Side-chain swaps in a minibinder against a bacterial MPN domain-containing protein

Target sequence: MAHKKEVIRISRGAIDLLLVEARANPNIECCGLLGGRDGLISAVLPAKNALQSAKAYEIASEELFALFRRTRAEALEHLGIYHSHPKGENSPSPLDLERAFYPDAAYLIISPDLNASHPVRAFRIVAGRARELPLEIV

Starting binder sequence: MTNLEKLLKEIEEDMEEIKKESRSNGSTDAAKYVKIYAPFADHLKAQMRRHRRRRRRRRRRRRRR

The two are predicted to dock like this:
Amino acid sequence: MAHKKEVIRISRGAIDLLLVEARANPNIECCGLLGGRDGLISAVLPAKNALQSAKAYEIASEELFALFRRTRAEALEHLGIYHSHPKGENSPSPLDLERAFYPDAAYLIISPDLNASHPVRAFRIVAGRARELPLEIV
Amino acid sequence: MTNLEKLLKEIEEDMEEIKKESRSNGSTDAAKYVKIYAPFADHLKAQMRRHRRRRRRRRRRRRRR
């Protein structure tokens, strides 16, 4: 019951930025952080995928720290983390589950496929298990 | 390994600075940023443990060869 009421809120502008980034390079997973205020995701903070891979991503720890400091400097909350799946479905892979370490964050996974009915999907990932959450575009 | 330790120390210093600012101005926003840093620190510690395990596996392989 409670999970059916939990909704991830995101601005149209943020959705559009995510799709543009995911579609810009079909051979590399894009990734980054999501920020906002009052639970509304409204800022996309792109990061370099240190693996330069279509099948996995990694944000270097120094860059991740700098992004967290940037959210603080801009008075933003860290609300989520995102990456794209240019070669496959936009659900969490086993590696995504293993590497998730923010149980309170929304994990958004983007498909660059123009025909996807749900090109952006959101998940909570806790203890290696994913639960999909509805997205509400505001 | 020293890069990860240096980063962890910087994170801990930022958390203390944020807590100090919160006490000075009465803001509750500091808790949000400290909450971000704690899982990140745990992640870095896990990376350091995995790095030590990889070094142990390489030494075992070299002894066998």
């Amino acid at each position: 019951m409670a999970h059916k009421k939990e909704v991830i809120r995101i601005s149209r502008g943020a959705i559009d930025l995510l799709l543009v980034e995911a579609r810009a390079n079909p051979n590399i997973e894009c990734c980054g952080l999501l920020g906002g205020r009052d639970g509304l995701i409204s800022a996309v903070l792109p990061a370099k995928n240190a693996l330069q891979s279509a099948k996995a991503y990694e944000i270097a720890s120094e860059e991740l720290f700098a992004l967290f400091r940037r959210t603080r400097a801009e008075a933003l909350e860290h609300l989520g983390i995102y990456h794209s799946h240019p070669k496959g479905e936009n659900s969490p892979s086993p590696l995504d589950l293993e590497r998730a370490f923010y149980p309170d964050a929304a994990y958004l996974i983007i498909s660059p496929d123009l025909n996807a009915s749900h090109p952006v999907r959101a998940f909570r990932i806790v203890a290696g298990r994913a639960r999909e959450l509805p997205l509400e575009i505001v | 390994m020293t890069n990860l330790e240096k980063l962890l120390k910087e994170i801990e210093e930022d958390m203390e600075e944020i807590k100090k600012e919160s006490r000075s101005n009465g803001s509750t926003d500091a808790a949000k940023y400290v909450k971000i840093y704690a899982p990140f620190a745990d992640h870095l510690k896990a990376q350091m443990r995995r790095h030590r395990r990889r070094r142990r596996r390489r030494r075992r392989r070299r002894r066998r060869r």

The target was a bacterial MPN domain-containing protein, and the 65-residue binder lay against it with two helices. The site included a helical surface where the target's hydrophobic Leu64, Phe65 and Phe68 were flanked by Ser61, Glu62, Arg69 and Arg72. Nearby were Glu77 and His78 on a strand, and Phe101, Tyr102 and Asp104 in a loop.

All structures and binding effects described here were computed, and none was measured. Each variant was made from the best design so far, called the parent, and compared with it.

The swap p.Arg65Asp reversed the charge of the binder's terminal residue, which had no lasting contact with the target. Predicted affinity stayed about the same, and the parent was retained. The aspartate found no partner either, which probably explains the indifference, although binder Phe40 picked up a contact with target Phe101.

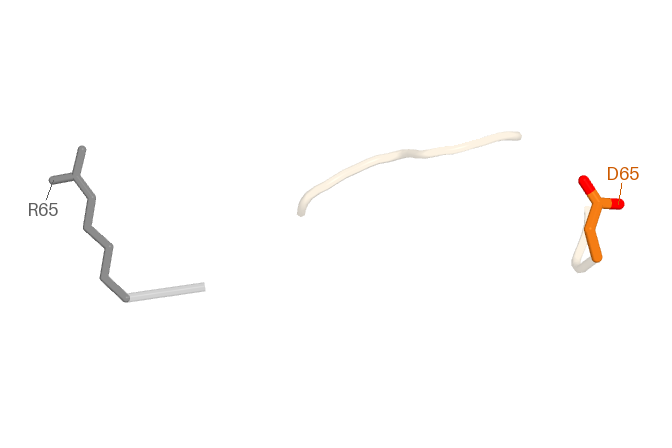
The p.Arg65Asp swap, with the old binder laid onto the new pose; close-ups show the old side chain in gray, the new in orange and target residues in blue, though none is near enough here. Each close-up shows one of several predicted models, with close polar atoms joined by dashes; the discussion ignores those that don't recur across predictions.

In the first helix, p.Glu10Ala shortened a glutamate that rested against target Phe65. By the model, this variant was about as likely to bind as the parent, and it was set aside. Alanine still touched Phe65, suggesting that the contact did not need the carboxylate.

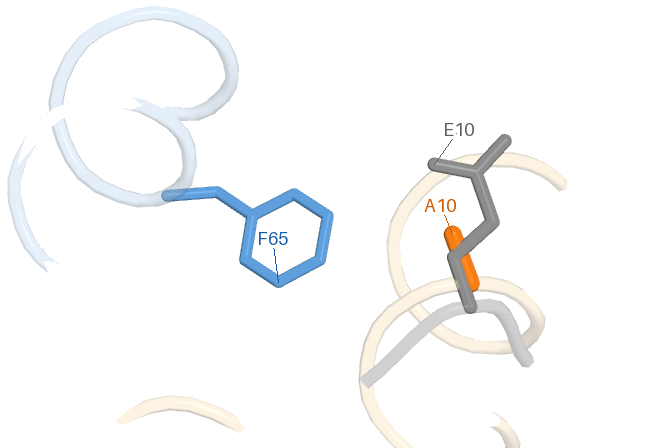
The p.Glu10Ala swap beside target Phe65.

In the second helix, p.Leu44Phe enlarged a residue that only grazed target Ser61. The swap was predicted to impair binding and was dropped. The binder could not be placed reliably, so crowding by the rigid ring is only a possible explanation.

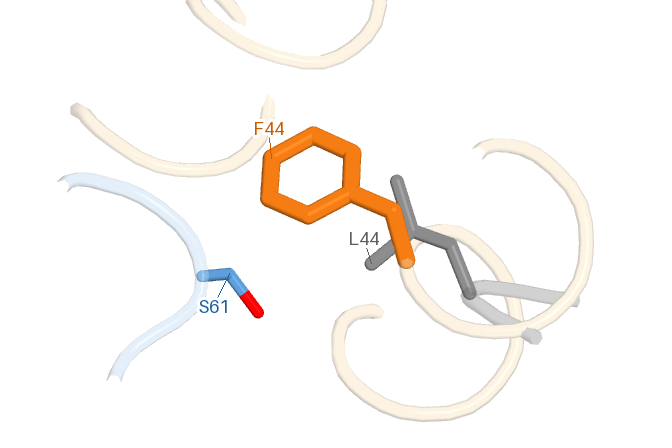
The p.Leu44Phe swap near target Ser61.

With p.Glu10Tyr, an aromatic ring replaced the glutamate lying against target Phe65. Predicted affinity decreased, and the parent stayed. No trustworthy pose emerged. Since alanine had been tolerated, the bulk of tyrosine seemed a likelier cause than the lost charge.

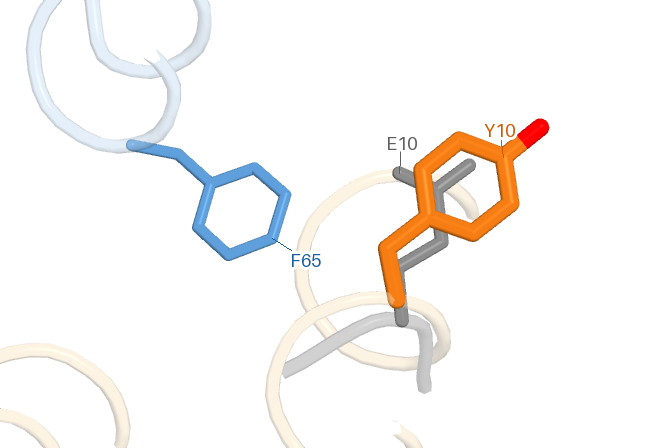
The p.Glu10Tyr swap beside target Phe65.

The swap p.Lys32Tyr removed a second-helix lysine that lay against target Glu77 and formed a salt bridge with it. Expected affinity hardly moved, and the swap was not kept. Tyrosine still touched Glu77, while binder Asp14 and Tyr37 lost contact with target Phe65. The salt bridge appeared dispensable, as exposed charge pairs often are.

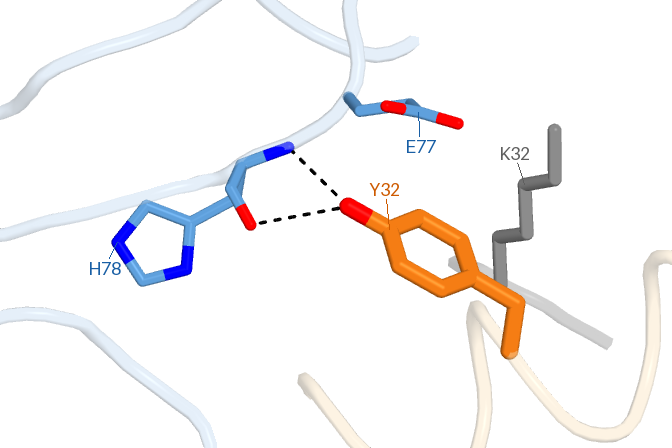
The p.Lys32Tyr swap with target Glu77 and His78.

One variant combined p.Glu10Val, beside target Phe65, with p.Phe40Leu, at a second-helix residue touching target Ser61, Leu64, Phe65 and Phe68. It was predicted to bind about as tightly as the parent, which remained in place. Val10 kept the Phe65 contact, and Leu40 reached only Ser61 and Phe65. Binder Leu44 settled against Ser61, while binder Lys32 and His43 lost their packing with target Glu77 and Phe101, respectively. A smaller hydrophobic residue seemed acceptable at position 40, at least in this pairing.

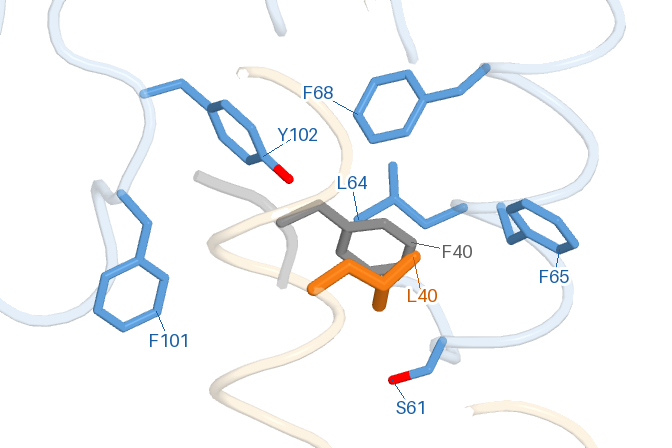
The p.Phe40Leu swap among target Ser61, Leu64, Phe65, Phe68, Phe101 and Tyr102.

Next, p.Asn3Arg came with p.Tyr33Trp. Binder Asn3, in the first helix, only brushed target Glu62; Tyr33, in the second, leaned on target Arg72 and hydrogen-bonded to the backbone of target Leu76. The pair was predicted to improve binding, and this variant became the parent. Arg3 also scarcely reached Glu62. Trp33 gave up the hydrogen bond but lay against target Phe68, Thr71 and Arg72, while binder Lys32 and Pro39 lost their packing with target Glu77 and Tyr102. The broad indole ring plausibly covered more of the surface, though neither swap was tested alone.

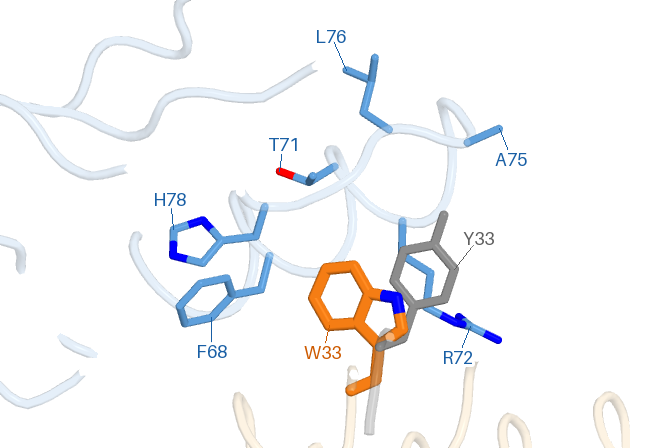
The p.Tyr33Trp swap with target Phe68, Thr71, Arg72, Ala75, Leu76 and His78.

The swap p.Leu7Ser put a small polar residue where a first-helix leucine had met target Ser61, Glu62 and Phe65. Predicted affinity decreased sharply, and leucine was retained. There was no reliable pose to inspect, but serine probably left the Phe65 ring without part of its hydrophobic cover.

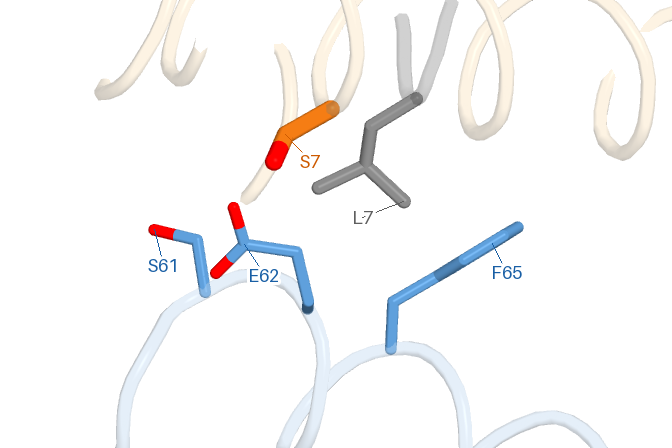
The p.Leu7Ser swap facing target Ser61, Glu62 and Phe65.

Far along the second helix, p.His51Val changed a residue with no persistent target contact. The model found binding about equally likely, so the parent stood. Valine did not engage the target either, consistent with a position outside the interface.

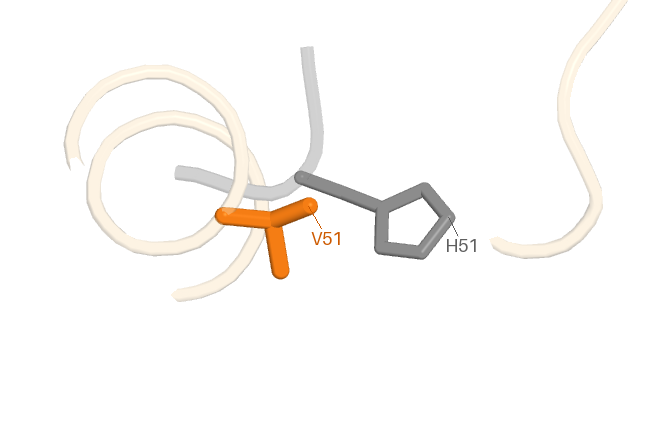
The p.His51Val swap, with no target residue close enough to draw.

The swaps p.Trp33Leu and p.Phe40Thr replaced two aromatic residues together. Trp33 had touched target Phe68, Thr71 and Arg72, and Phe40 had touched target Ser61, Leu64, Phe65 and Phe68. This variant was predicted to bind far more weakly and was discarded. Its placement was uncertain. Loss of nonpolar surface around Phe68 was a reasonable explanation, but the effect could not be divided between the swaps.

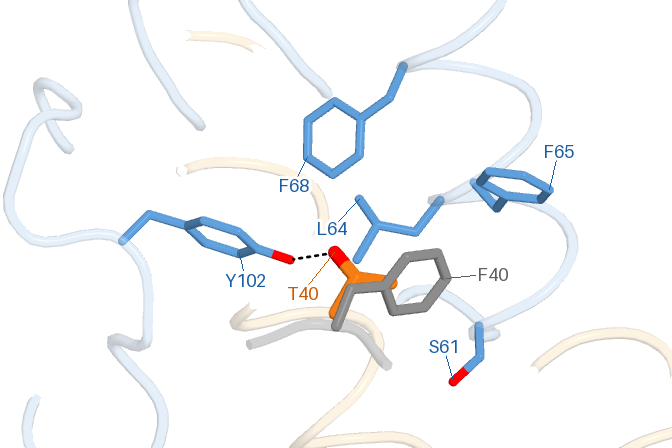
The p.Phe40Thr swap among target Ser61, Leu64, Phe65, Phe68 and Tyr102.

Another variant joined p.Ile18Val, trimming a first-helix contact with target Arg72, to p.Phe40His, at the ring facing target Ser61, Leu64, Phe65 and Phe68. Together they were expected to reduce affinity and were not carried forward. Val18 still touched Arg72. His40 hydrogen-bonded to the Ser61 backbone and kept the old contacts except Phe68. Binder Tyr37 also lost Phe68 and gained a hydrogen bond to Arg72. The new bonds may not have repaid the cost of placing a polar ring on a hydrophobic patch.

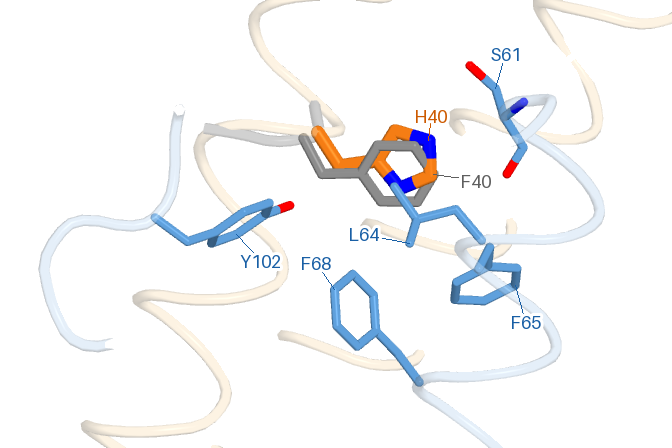
The p.Phe40His swap with target Ser61, Leu64, Phe65, Phe68 and Tyr102.

Two charges were reversed by p.Glu10Arg and p.Lys32Glu. In the parent, Glu10 rested on target Phe65 and Lys32 only skimmed target Glu77. By the model, the variant was much less likely to bind, and it was dropped. It gave no dependable pose. Repulsion between binder Glu32 and target Glu77, or between binder Arg10 and target Arg69, could have contributed.

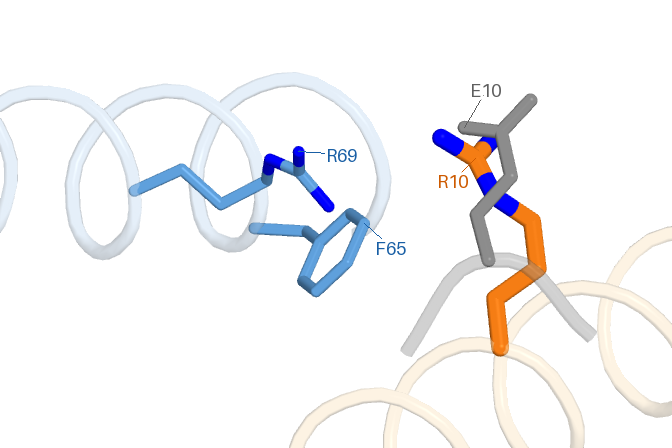
The p.Glu10Arg swap near target Phe65 and Arg69.

The pair p.Leu7Ala and p.Ile36Thr altered both helices. Leu7 had contacted target Ser61, Glu62 and Phe65, while Ile36 sat against target Phe68 and His78 and made a backbone hydrogen bond to target Tyr102. A large decrease in predicted affinity followed, and the parent was kept. The complex could not be modelled with confidence. Both swaps removed hydrophobic bulk, and either might have been responsible.

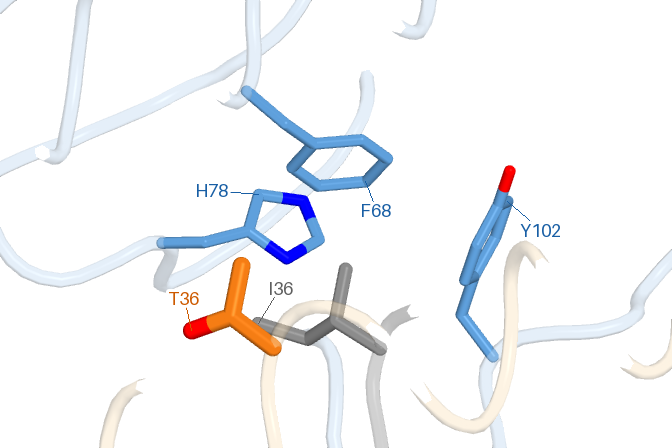
The p.Ile36Thr swap with target Phe68, His78 and Tyr102.

The swap p.Ile18Val was then made alone, shortening the side chain against target Arg72. Predicted binding was essentially unchanged, and isoleucine stayed. Valine preserved the contact, which pointed to p.Phe40His as the likely source of the loss when the two were combined.

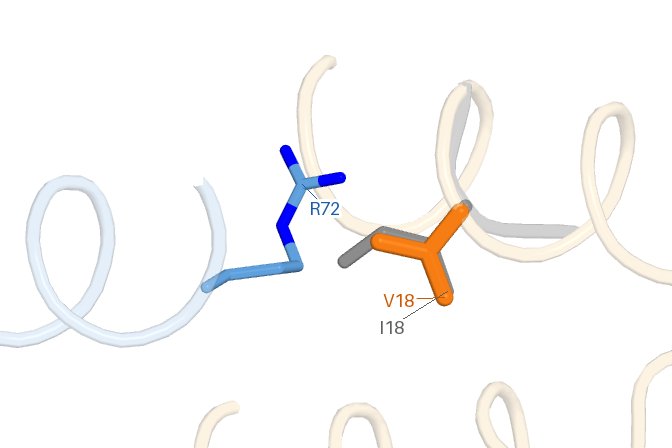
The p.Ile18Val swap beside target Arg72.

With p.Phe40Met, a flexible side chain replaced the ring that met target Ser61, Leu64, Phe65 and Phe68. The variant was predicted to bind more tightly and became the parent. Met40 touched Leu64, Phe65 and Phe68; binder Pro39 regained target Tyr102, and binder Tyr37 lost Phe68. Methionine is nonpolar and unbranched, so it may have fitted the patch more comfortably than phenylalanine while reaching Phe68, which leucine had missed.

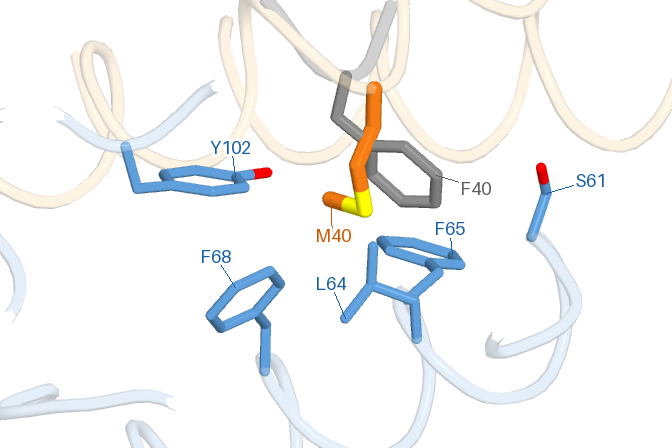
The p.Phe40Met swap among target Ser61, Leu64, Phe65, Phe68 and Tyr102.

The swap p.Ile36Phe enlarged a residue lodged against target Phe68, His78 and Tyr102, with a backbone hydrogen bond to Tyr102. It was predicted to impair binding severely and was rejected. No reliable arrangement was obtained, but the space among those target rings was probably too tight for another ring.

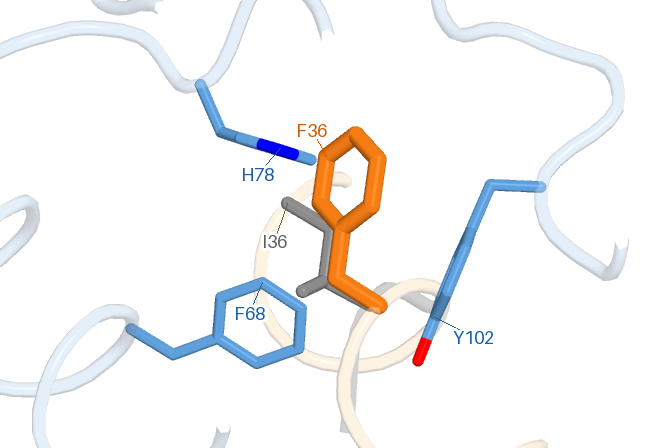
The p.Ile36Phe swap with target Phe68, His78 and Tyr102.

Within the second helix, p.Pro39Asn replaced a proline that touched target Tyr102. This swap was expected to enhance affinity and was carried forward. Asn39 kept the Tyr102 contact, and binder Trp33, Lys35 and His43 gained packing against target His78, Asp104 and Phe101, respectively. Binder Ile36 lost its backbone hydrogen bond to Tyr102, and Met40 lost target Leu64. Proline lacks the amide hydrogen used in helical bonding, so its removal may have let the helix settle differently along the site.

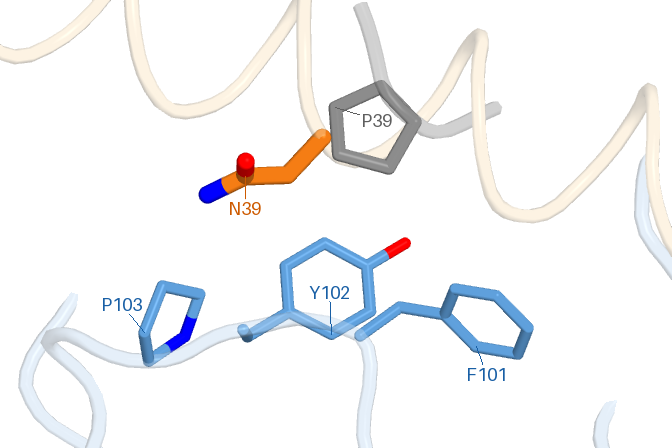
The p.Pro39Asn swap beside target Phe101, Tyr102 and Pro103.

The best design overall carried p.Asn3Arg, p.Tyr33Trp, p.Pro39Asn and p.Phe40Met. By the model, it was far more likely to bind than the starting design, and its interface was predicted with confidence.

Final binder sequence: MTRLEKLLKEIEEDMEEIKKESRSNGSTDAAKWVKIYANMADHLKAQMRRHRRRRRRRRRRRRRR

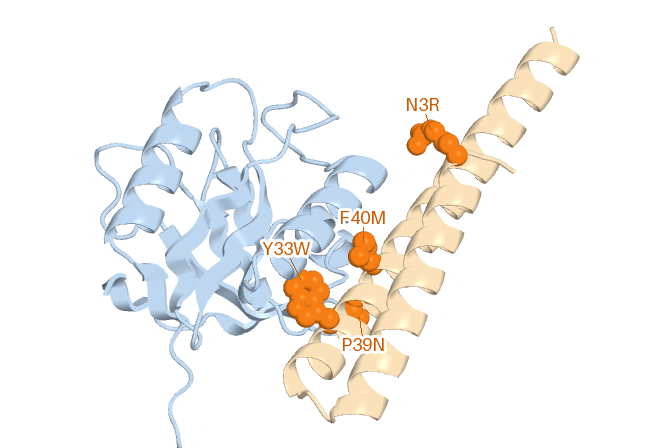
The whole final complex, with the target in pale blue, the binder in pale orange and side chains that differ from the start as orange spheres.

The predictions favored well-fitted hydrophobic cover for target Phe65 and Phe68. Binder Leu7, Ile11 and Tyr37 lay on Phe65, Trp33 and Ile36 lay on Phe68, and Met40 spanned both. The preferred side chains were a sizeable aliphatic one at position 7, a medium branched one at 36 and a flexible nonpolar one at 40, with asparagine over proline at 39. A broad aromatic residue at 33 was favored in company with Arg3.

Around this core, the final model paired binder Arg3, Asp14, Glu21, Lys32 and Lys35 with target Glu62, Arg69, Arg72, Glu77 and Asp104, respectively, although the Lys32 bridge had seemed expendable. Binder His43 engaged target Phe101 and Tyr102, and binder Gln47 hydrogen-bonded to target Glu58 and Ser61. The predictions argued against a small polar residue at binder position 7, large rings at 10, 36 and 44, and, on the evidence of paired swaps, polar residues at 40 or reversing the charges at 10 and 32 together.